Antibody variants against dephospho-CoA kinase

Target, dephospho-CoA kinase: MMLIGLTGGIASGKSLVAEELKRLGAHLIDADEIAREVVKRGLPAYNEIVKEFGEKILNPDKTINRKVLGNIVFSNTELRRRLERITHPKIRKKIDKYIKEIKGRNPDAIIVVDAVG

Starting antibody, with heavy (HC) and light (LC) chains each numbered sequentially: VH: EVQLQESGPSLVKPSQTLSLTCSVTGDSKKVSPWSWIRKFPGNKLEYMGYIDEDGDTYYHPSLKSRISITRDTSKNQHYLQLSSVTTEDTATYYCANYYGEYWGEGTLVTVSA VL: DIVLTQSPATLSVTPGDSVSLSCRASQSVKPLLHWYQQKSHESPRLLIKYADELESGIPSRFSGSGSGTDFTLSINSVETEDFGMYFCQQILGNVRTFGGGTKLEIK

Folding the sequences together gives this model.
Amino acid sequence: MMLIGLTGGIASGKSLVAEELKRLGAHLIDADEIAREVVKRGLPAYNEIVKEFGEKILNPDKTINRKVLGNIVFSNTELRRRLERITHPKIRKKIDKYIKEIKGRNPDAIIVVDAVG
Amino acid sequence: EVQLQESGPSLVKPSQTLSLTCSVTGDSKKVSPWSWIRKFPGNKLEYMGYIDEDGDTYYHPSLKSRISITRDTSKNQHYLQLSSVTTEDTATYYCANYYGEYWGEGTLVTVSA
Amino acid sequence: DIVLTQSPATLSVTPGDSVSLSCRASQSVKPLLHWYQQKSHESPRLLIKYADELESGIPSRFSGSGSGTDFTLSINSVETEDFGMYFCQQILGNVRTFGGGTKLEIK
């Protein structure tokens, strides 16, 4: 198994580099997509975020409004760190789980992790 | 269709460890995270805790010193252990998914000398 | 712990009546509140999620509403199968609690 960490959004599927890596058979793990997955409505991280930030950060359908939440934490380092403490452990565990599942199916897999922060 | 079924002893003596199994048929990922809830005599419900698909556990603070929730994903089972039981732990025990959509049938456990 | 207080403890009605069951939280939990029904000898059944969203398969005579600490389950034209216990549950953070329940019984 070969594990490649990329920064700058390459693995998001938005760049020619990501497309070329897919053509070469790499498995892409999009950290931003995983970040959205772990905070889906009803999941543990979602509940903790609503507890910390209140209902003001929710859309009418009760999903997290990422723009509103982003604006709140943009200018407040303490609040950003609180959000990261809730989300980063879940994101890291999900990434590790996907890596393990891919390796279990293909021990020689090339895995690219987009570490967009 | 997802189905949950609790199993284990119906009678446990004080100071012993209560051990229950929840068996899941169907898509076990639909029932993760996996939860345990109990209903006391008098219709009082208590959420005991859960284990998620990553193996992280969350327990009610009043139970934290006595409770263990574990799983075996290869068997589609998750387990409750509650140590040092007293007669106040007499209840109907349910397994359920975290979201409350799927519940087992419940199993009455009596703690009695 | 967040305390949920349900009232009334018992509500006696005739089929066809419309009723409202109250759940009050000791602090704001909106929208993280669910409602369950539990009939005699049955497991709890999720009715309303996130204060006002009807669960799939639940009859439309059930509805939920509420604000930060005050929540209501409404049953429009109670049917005979609706008698039983009703519980609210808050899901704020990892510590979850249930209300003490309201028994809906036939008059």

All structures and binding outcomes here are computer predictions rather than measurements.

1. Problem: What does LC P31A, in CDR-L1, do to the starting design? Solution: Predicted binding is weaker. The proline rests against target L58 and K62, while the alanine variant cannot be placed reliably. The ring may supply both nonpolar surface and loop rigidity. The starting design remains the running best.

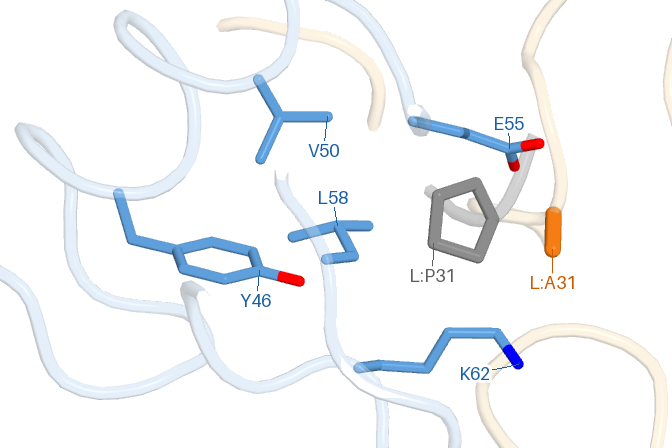
LC P31A near target L58 and K62, with the old side chain gray, the new one orange and target residues blue. Only one of the repeated predictions is pictured each time, with dashes for its possible hydrogen bonds; the text goes by what most predictions agree on, which may be fewer bonds.

2. Problem: How does HC Y98K, in CDR-H3, fare? Solution: It ranks worse and is dropped. The tyrosine lies against target P44 and hydrogen-bonds to N47; with lysine, the binding geometry is uncertain. Trading a ring for a positive charge may be a poor match for this lysine-rich face.

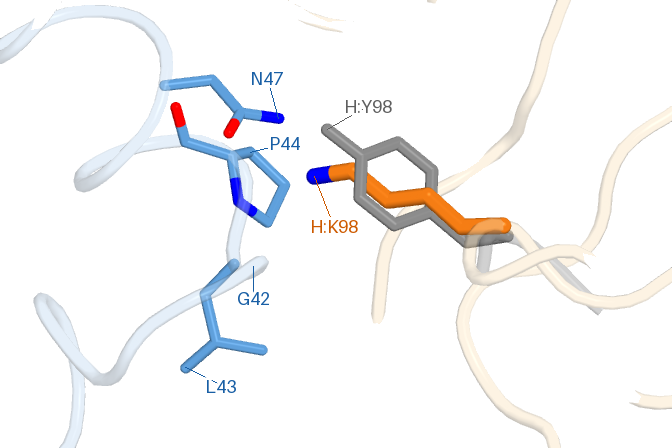
HC Y98K, overlaid on the earlier pose, near target P44 and N47.

3. Problem: What follows from enlarging a CDR-L1 side chain with LC L32Y? Solution: Computed binding goes down, so leucine stays. It nestles against helical target residues N47 and V50, where a tyrosine ring may be too bulky, although no dependable structure shows a clash.

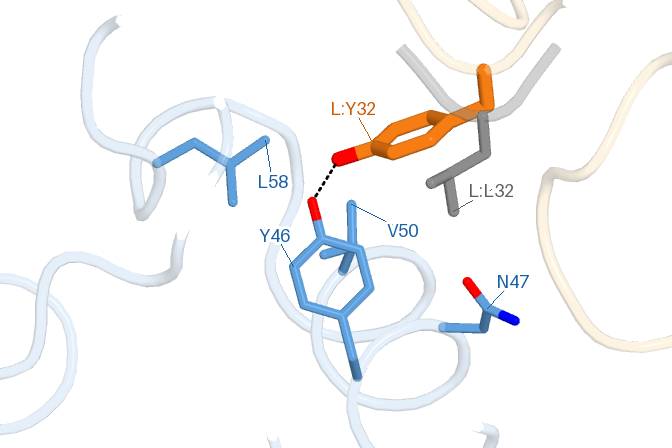
LC L32Y beside target Y46, N47 and V50.

4. Problem: What happens with HC Y50F/Y98D, in CDR-H2 and CDR-H3? Solution: Predicted binding is about the same, and the running best stands. HC F50 keeps the tyrosine's contact with target P44, while HC D98 has no consistent partner. HC D52 and D56 gain salt bridges to target K90, and LC E53 loses its bridge to K62. These shifts may offset one another, so neither replacement can be called neutral alone.

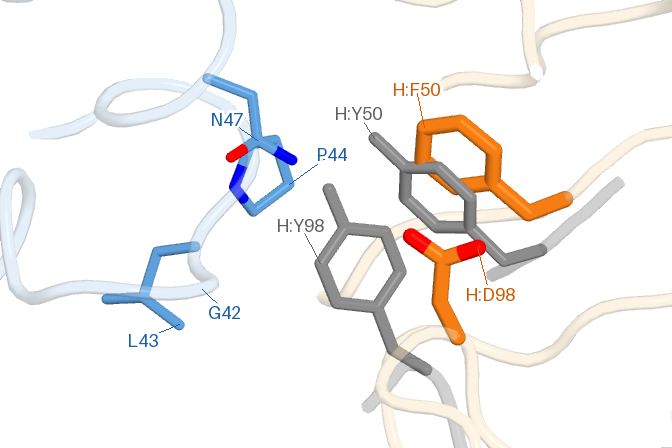
HC Y50F/Y98D near target P44 and N47.

5. Problem: What is the effect of shortening a CDR-L1 side chain with LC K30A? Solution: Predicted binding is stronger, and this becomes the running best. The lysine lies against target E55 without forming a salt bridge. Alanine only grazes V50 and E55, and LC S67 gains a hydrogen bond to E55. Removing the long side chain may let that bond form.

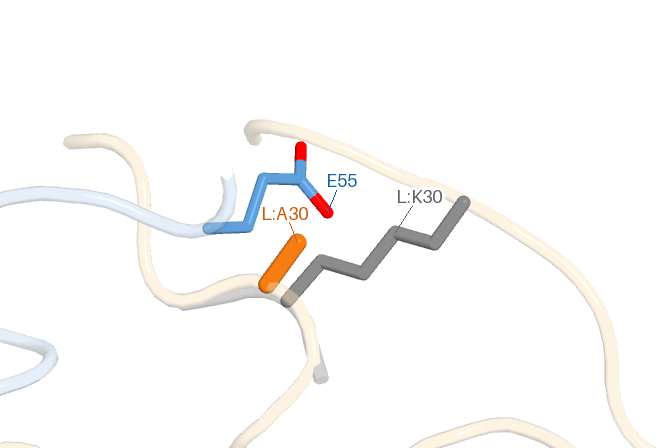
LC K30A beside target E55.

6. Problem: How do two branched side chains, HC Y50V/LC P31I, compare? Solution: The pair ranks far worse and is discarded. It removes the rings that meet target P44 and L58/K62, respectively, and leaves no trustworthy arrangement of the complex. Either loss could be responsible.

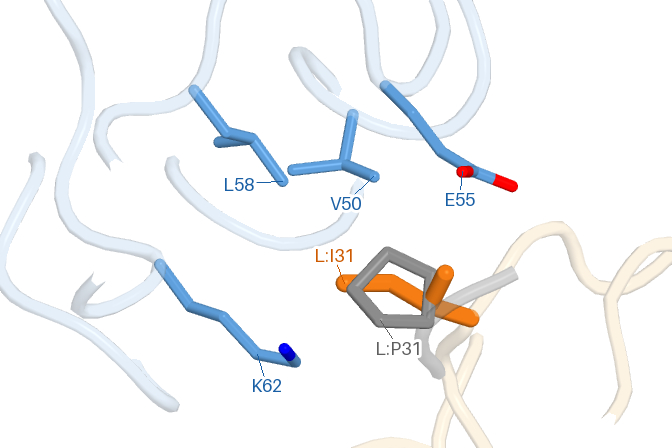
LC P31I near target L58 and K62.

7. Problem: What comes of HC D52R/Y98L, in CDR-H2 and CDR-H3? Solution: Computed binding falls sharply, and neither is kept. In the running best, HC D52 pairs with target K90, which arginine could repel. Leucine also cannot reproduce the tyrosine's hydrogen bond to target N47. With both changed and the pose unresolved, their effects cannot be separated.

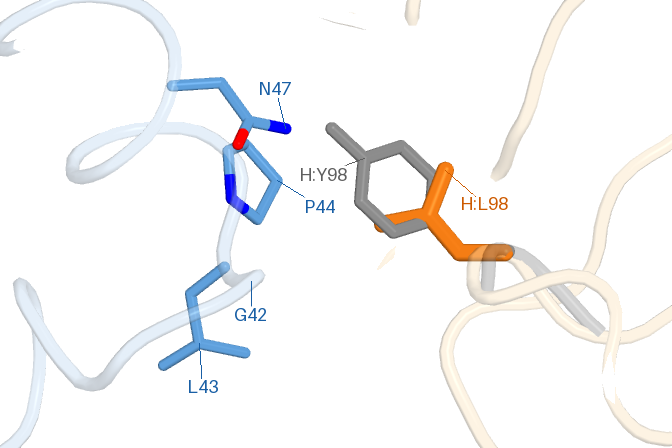
HC Y98L, overlaid on the earlier pose, near target P44 and N47.

8. Problem: Target R41 and K62 are basic, so what does the acidic CDR-L2 replacement LC Y50E do? Solution: Predicted binding is much weaker, and tyrosine stays. It leans on target R41 and makes a backbone hydrogen bond with K62, whereas the glutamate variant finds no clear seat. A broad ring against arginine seems worth more here than another charge.

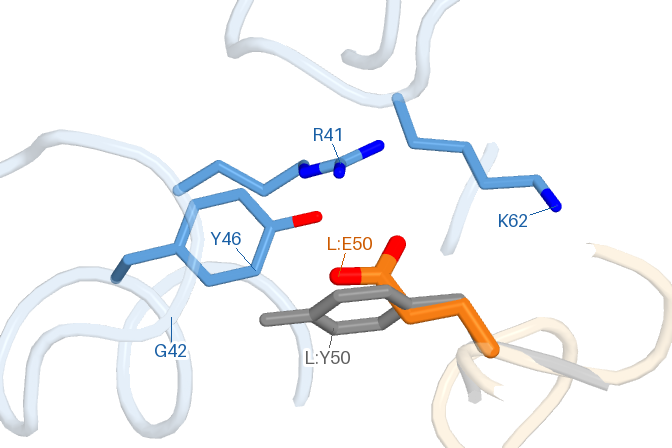
LC Y50E, overlaid on the earlier pose, near target R41 and K62.

9. Problem: And an acid in CDR-H2, with HC Y50D? Solution: This ranks worse and is set aside, its placement uncertain. Tyrosine and phenylalanine both cover target P44, as aromatic rings often do with proline. A short, charged aspartate probably cannot.

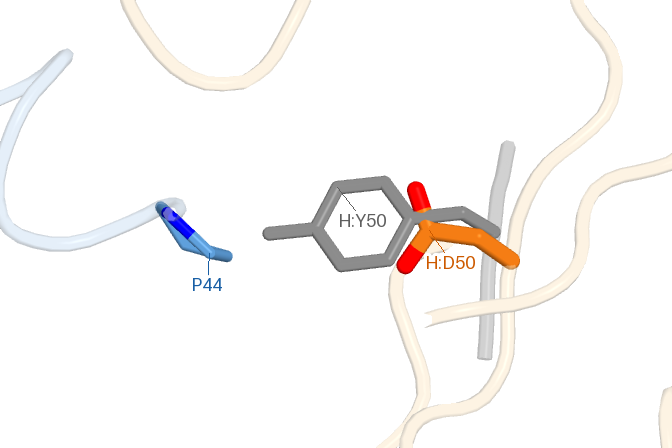
HC Y50D beside target P44.

10. Problem: How does LC L92E, in CDR-L3, change things? Solution: Computed binding goes down, so the running best is unchanged. Leucine lies along target K51, and glutamate yields no reliable structure, let alone a salt bridge. Lysine has a hydrocarbon stem as well as a charged tip, and the stem may be what matters here.

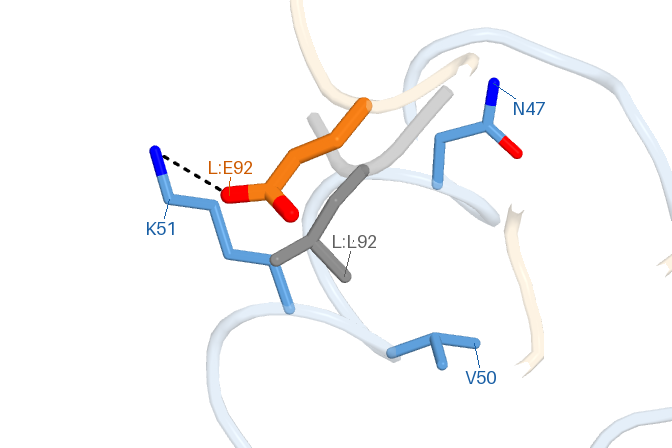
LC L92E near target V50 and K51.

11. Problem: What do opposite charges in CDR-L1 and CDR-L3, LC L32D/G93R, achieve? Solution: Predicted binding is far weaker, and both are dropped. The leucine fits against target Y46, N47 and V50, while the glycine skims N47, E48 and K51. The variant's geometry is unsettled; a buried acid, a crowded arginine or both could explain the decline.

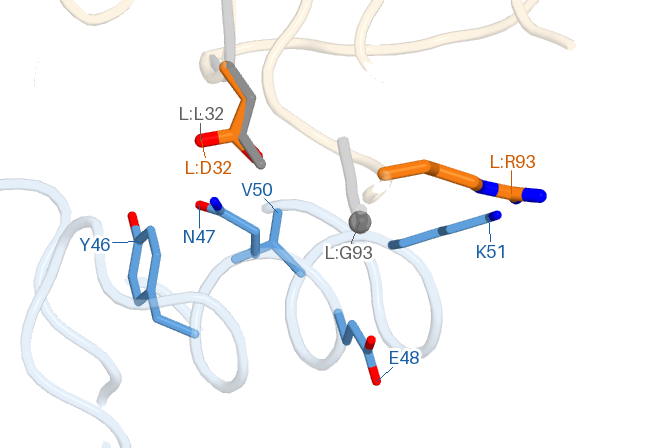
LC L32D/G93R, overlaid on the earlier pose, near target Y46, N47, E48, V50 and K51.

12. Problem: Where does HC Y99R, in CDR-H3, rank? Solution: Far worse than the running best, which stands. The tyrosine covers target G42, where the lack of a side chain exposes the loop backbone to a flat ring. Arginine gives no convincing fit, perhaps also because it adds positive charge near target R41.

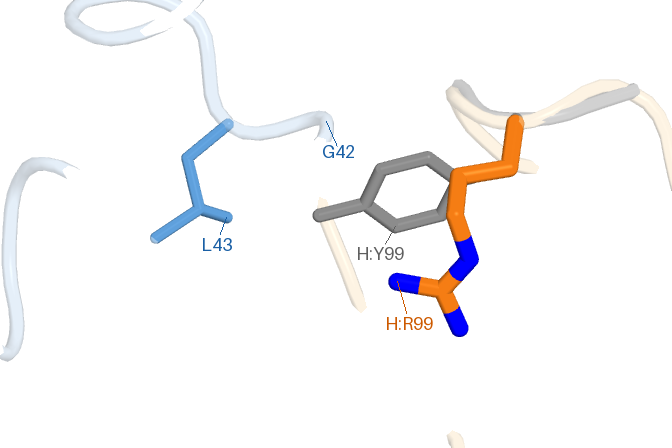
HC Y99R, overlaid on the earlier pose, beside target G42 and L43.

13. Problem: What does the small CDR-L2 replacement LC D52S do? Solution: Computed binding drops steeply, and aspartate is retained. It forms a salt bridge with target K62 that neutral serine cannot make. The variant's position becomes doubtful, suggesting that this charge pair helps anchor the light chain.

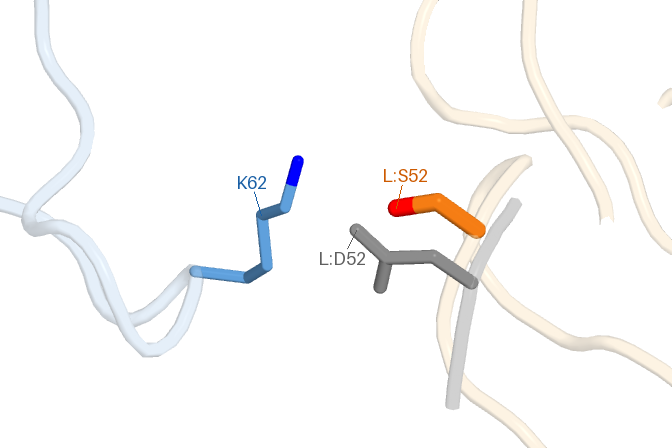
LC D52S beside target K62.

14. Problem: Returning to CDR-L1, how does LC A30I fare? Solution: It ranks worse, so alanine stays. Alanine just brushes target V50 and E55, and the isoleucine variant has no well-defined pose. Since both lysine and isoleucine trail alanine, this position appears to favor a small side chain.

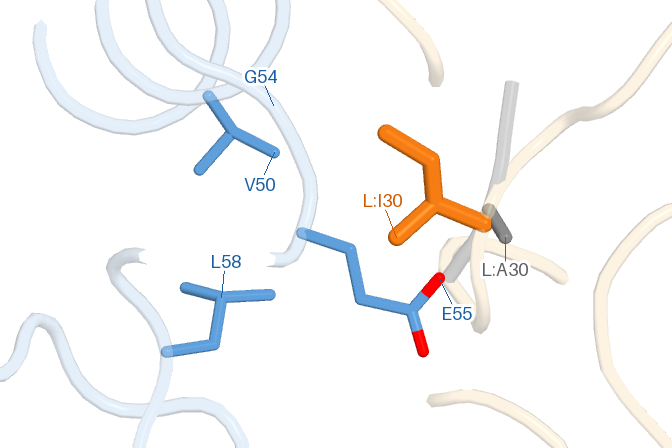
LC A30I near target V50, E55 and L58.

15. Problem: What results from HC D52N/Y99R? Solution: Predicted binding is much weaker, and the pair is rejected. The charge facing target K90 and the ring over G42 both go, and the complex is poorly defined. HC Y99R alone already causes a large drop, so this says little about HC D52N.

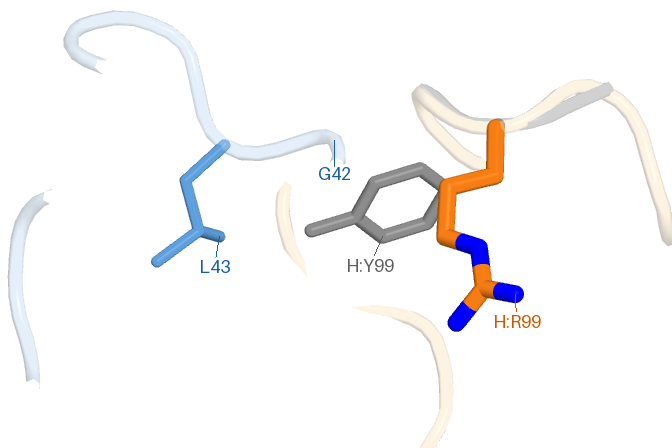
HC Y99R, overlaid on the earlier pose, near target G42 and L43.

16. Problem: What about the polar CDR-L3 replacement LC I91N? Solution: Computed binding goes up, making this the running best. Both side chains make only glancing contact with target N47, which does not explain the gain. Neighboring LC L92 now reaches target V50, so the benefit may come from a small adjustment of the loop.

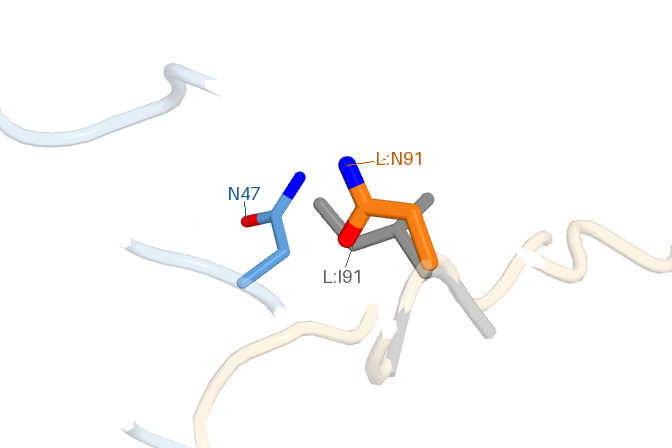
LC I91N beside target N47.

17. Problem: How does HC P33Y/D54M, in CDR-H1 and CDR-H2, compare? Solution: It ranks better, and both replacements are carried forward. The proline has no lasting target contact, whereas HC Y33 sits against target L43 and P44. The aspartate only skirts target K93, K94 and K97, whereas HC M54 lies along them. HC D52 and D56 lose their salt bridges to target K90. Added nonpolar contact plausibly outweighs that loss, though neither replacement is tested alone.

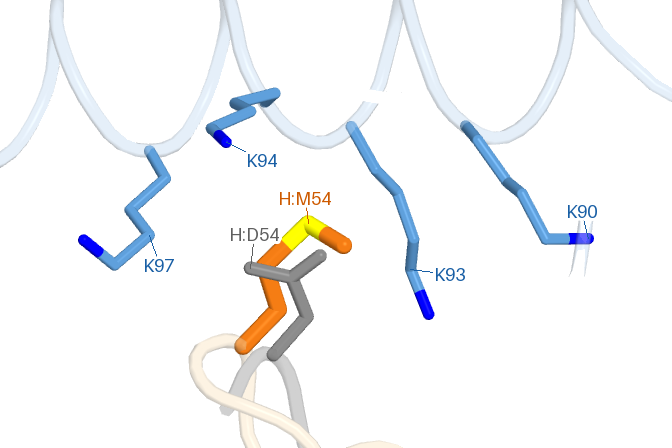
HC D54M among target K90, K93, K94 and K97.

The overall best carries HC P33Y/D54M and LC K30A/I91N. It ranks far better than the start, with a moderately confident predicted interface.

Final sequence: VH: EVQLQESGPSLVKPSQTLSLTCSVTGDSKKVSYWSWIRKFPGNKLEYMGYIDEMGDTYYHPSLKSRISITRDTSKNQHYLQLSSVTTEDTATYYCANYYGEYWGEGTLVTVSA VL: DIVLTQSPATLSVTPGDSVSLSCRASQSVAPLLHWYQQKSHESPRLLIKYADELESGIPSRFSGSGSGTDFTLSINSVETEDFGMYFCQQNLGNVRTFGGGTKLEIK

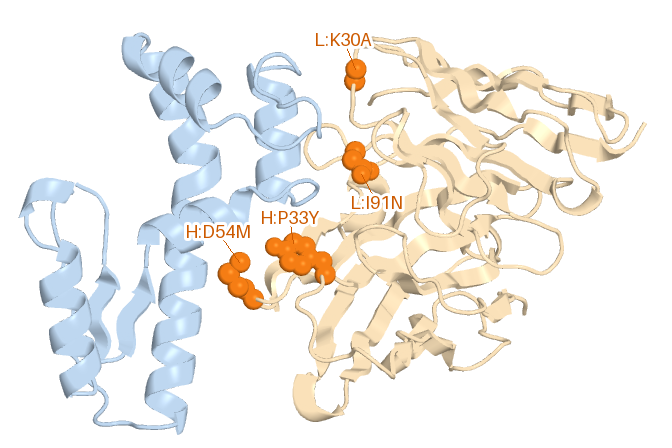
The final complex, with the target pale blue, the binder pale orange and side chains that differ from the start as orange spheres.

What does this target want from a binder? The predictions favor aromatic rings over target R41 to P44, supplied by HC Y33, Y50, Y98 and Y99 and LC Y50, although one paired variant tolerates losing the HC Y98 ring. They favor leucines at LC 32 and 92 against the helix bearing target V50, proline at LC 31 against target L58 and K62, and a small residue at LC 30. Asparagine at LC 91 seems to help indirectly, while LC G93 and N94 hydrogen-bond to target N47 and E48.

Acids suit particular sites: LC D52 pairs with target K62, LC E53 with R41, HC D56 with K93 and HC E53 with K94. Yet a basic target residue does not always call for an acid, as LC Y50, LC L92 and HC M54 illustrate. The predictions argue against adding bulk at LC 30 or 32, putting positive charges at HC 98 or 99, removing the acid at LC 52, and trading well-seated rings or leucines for charge alone.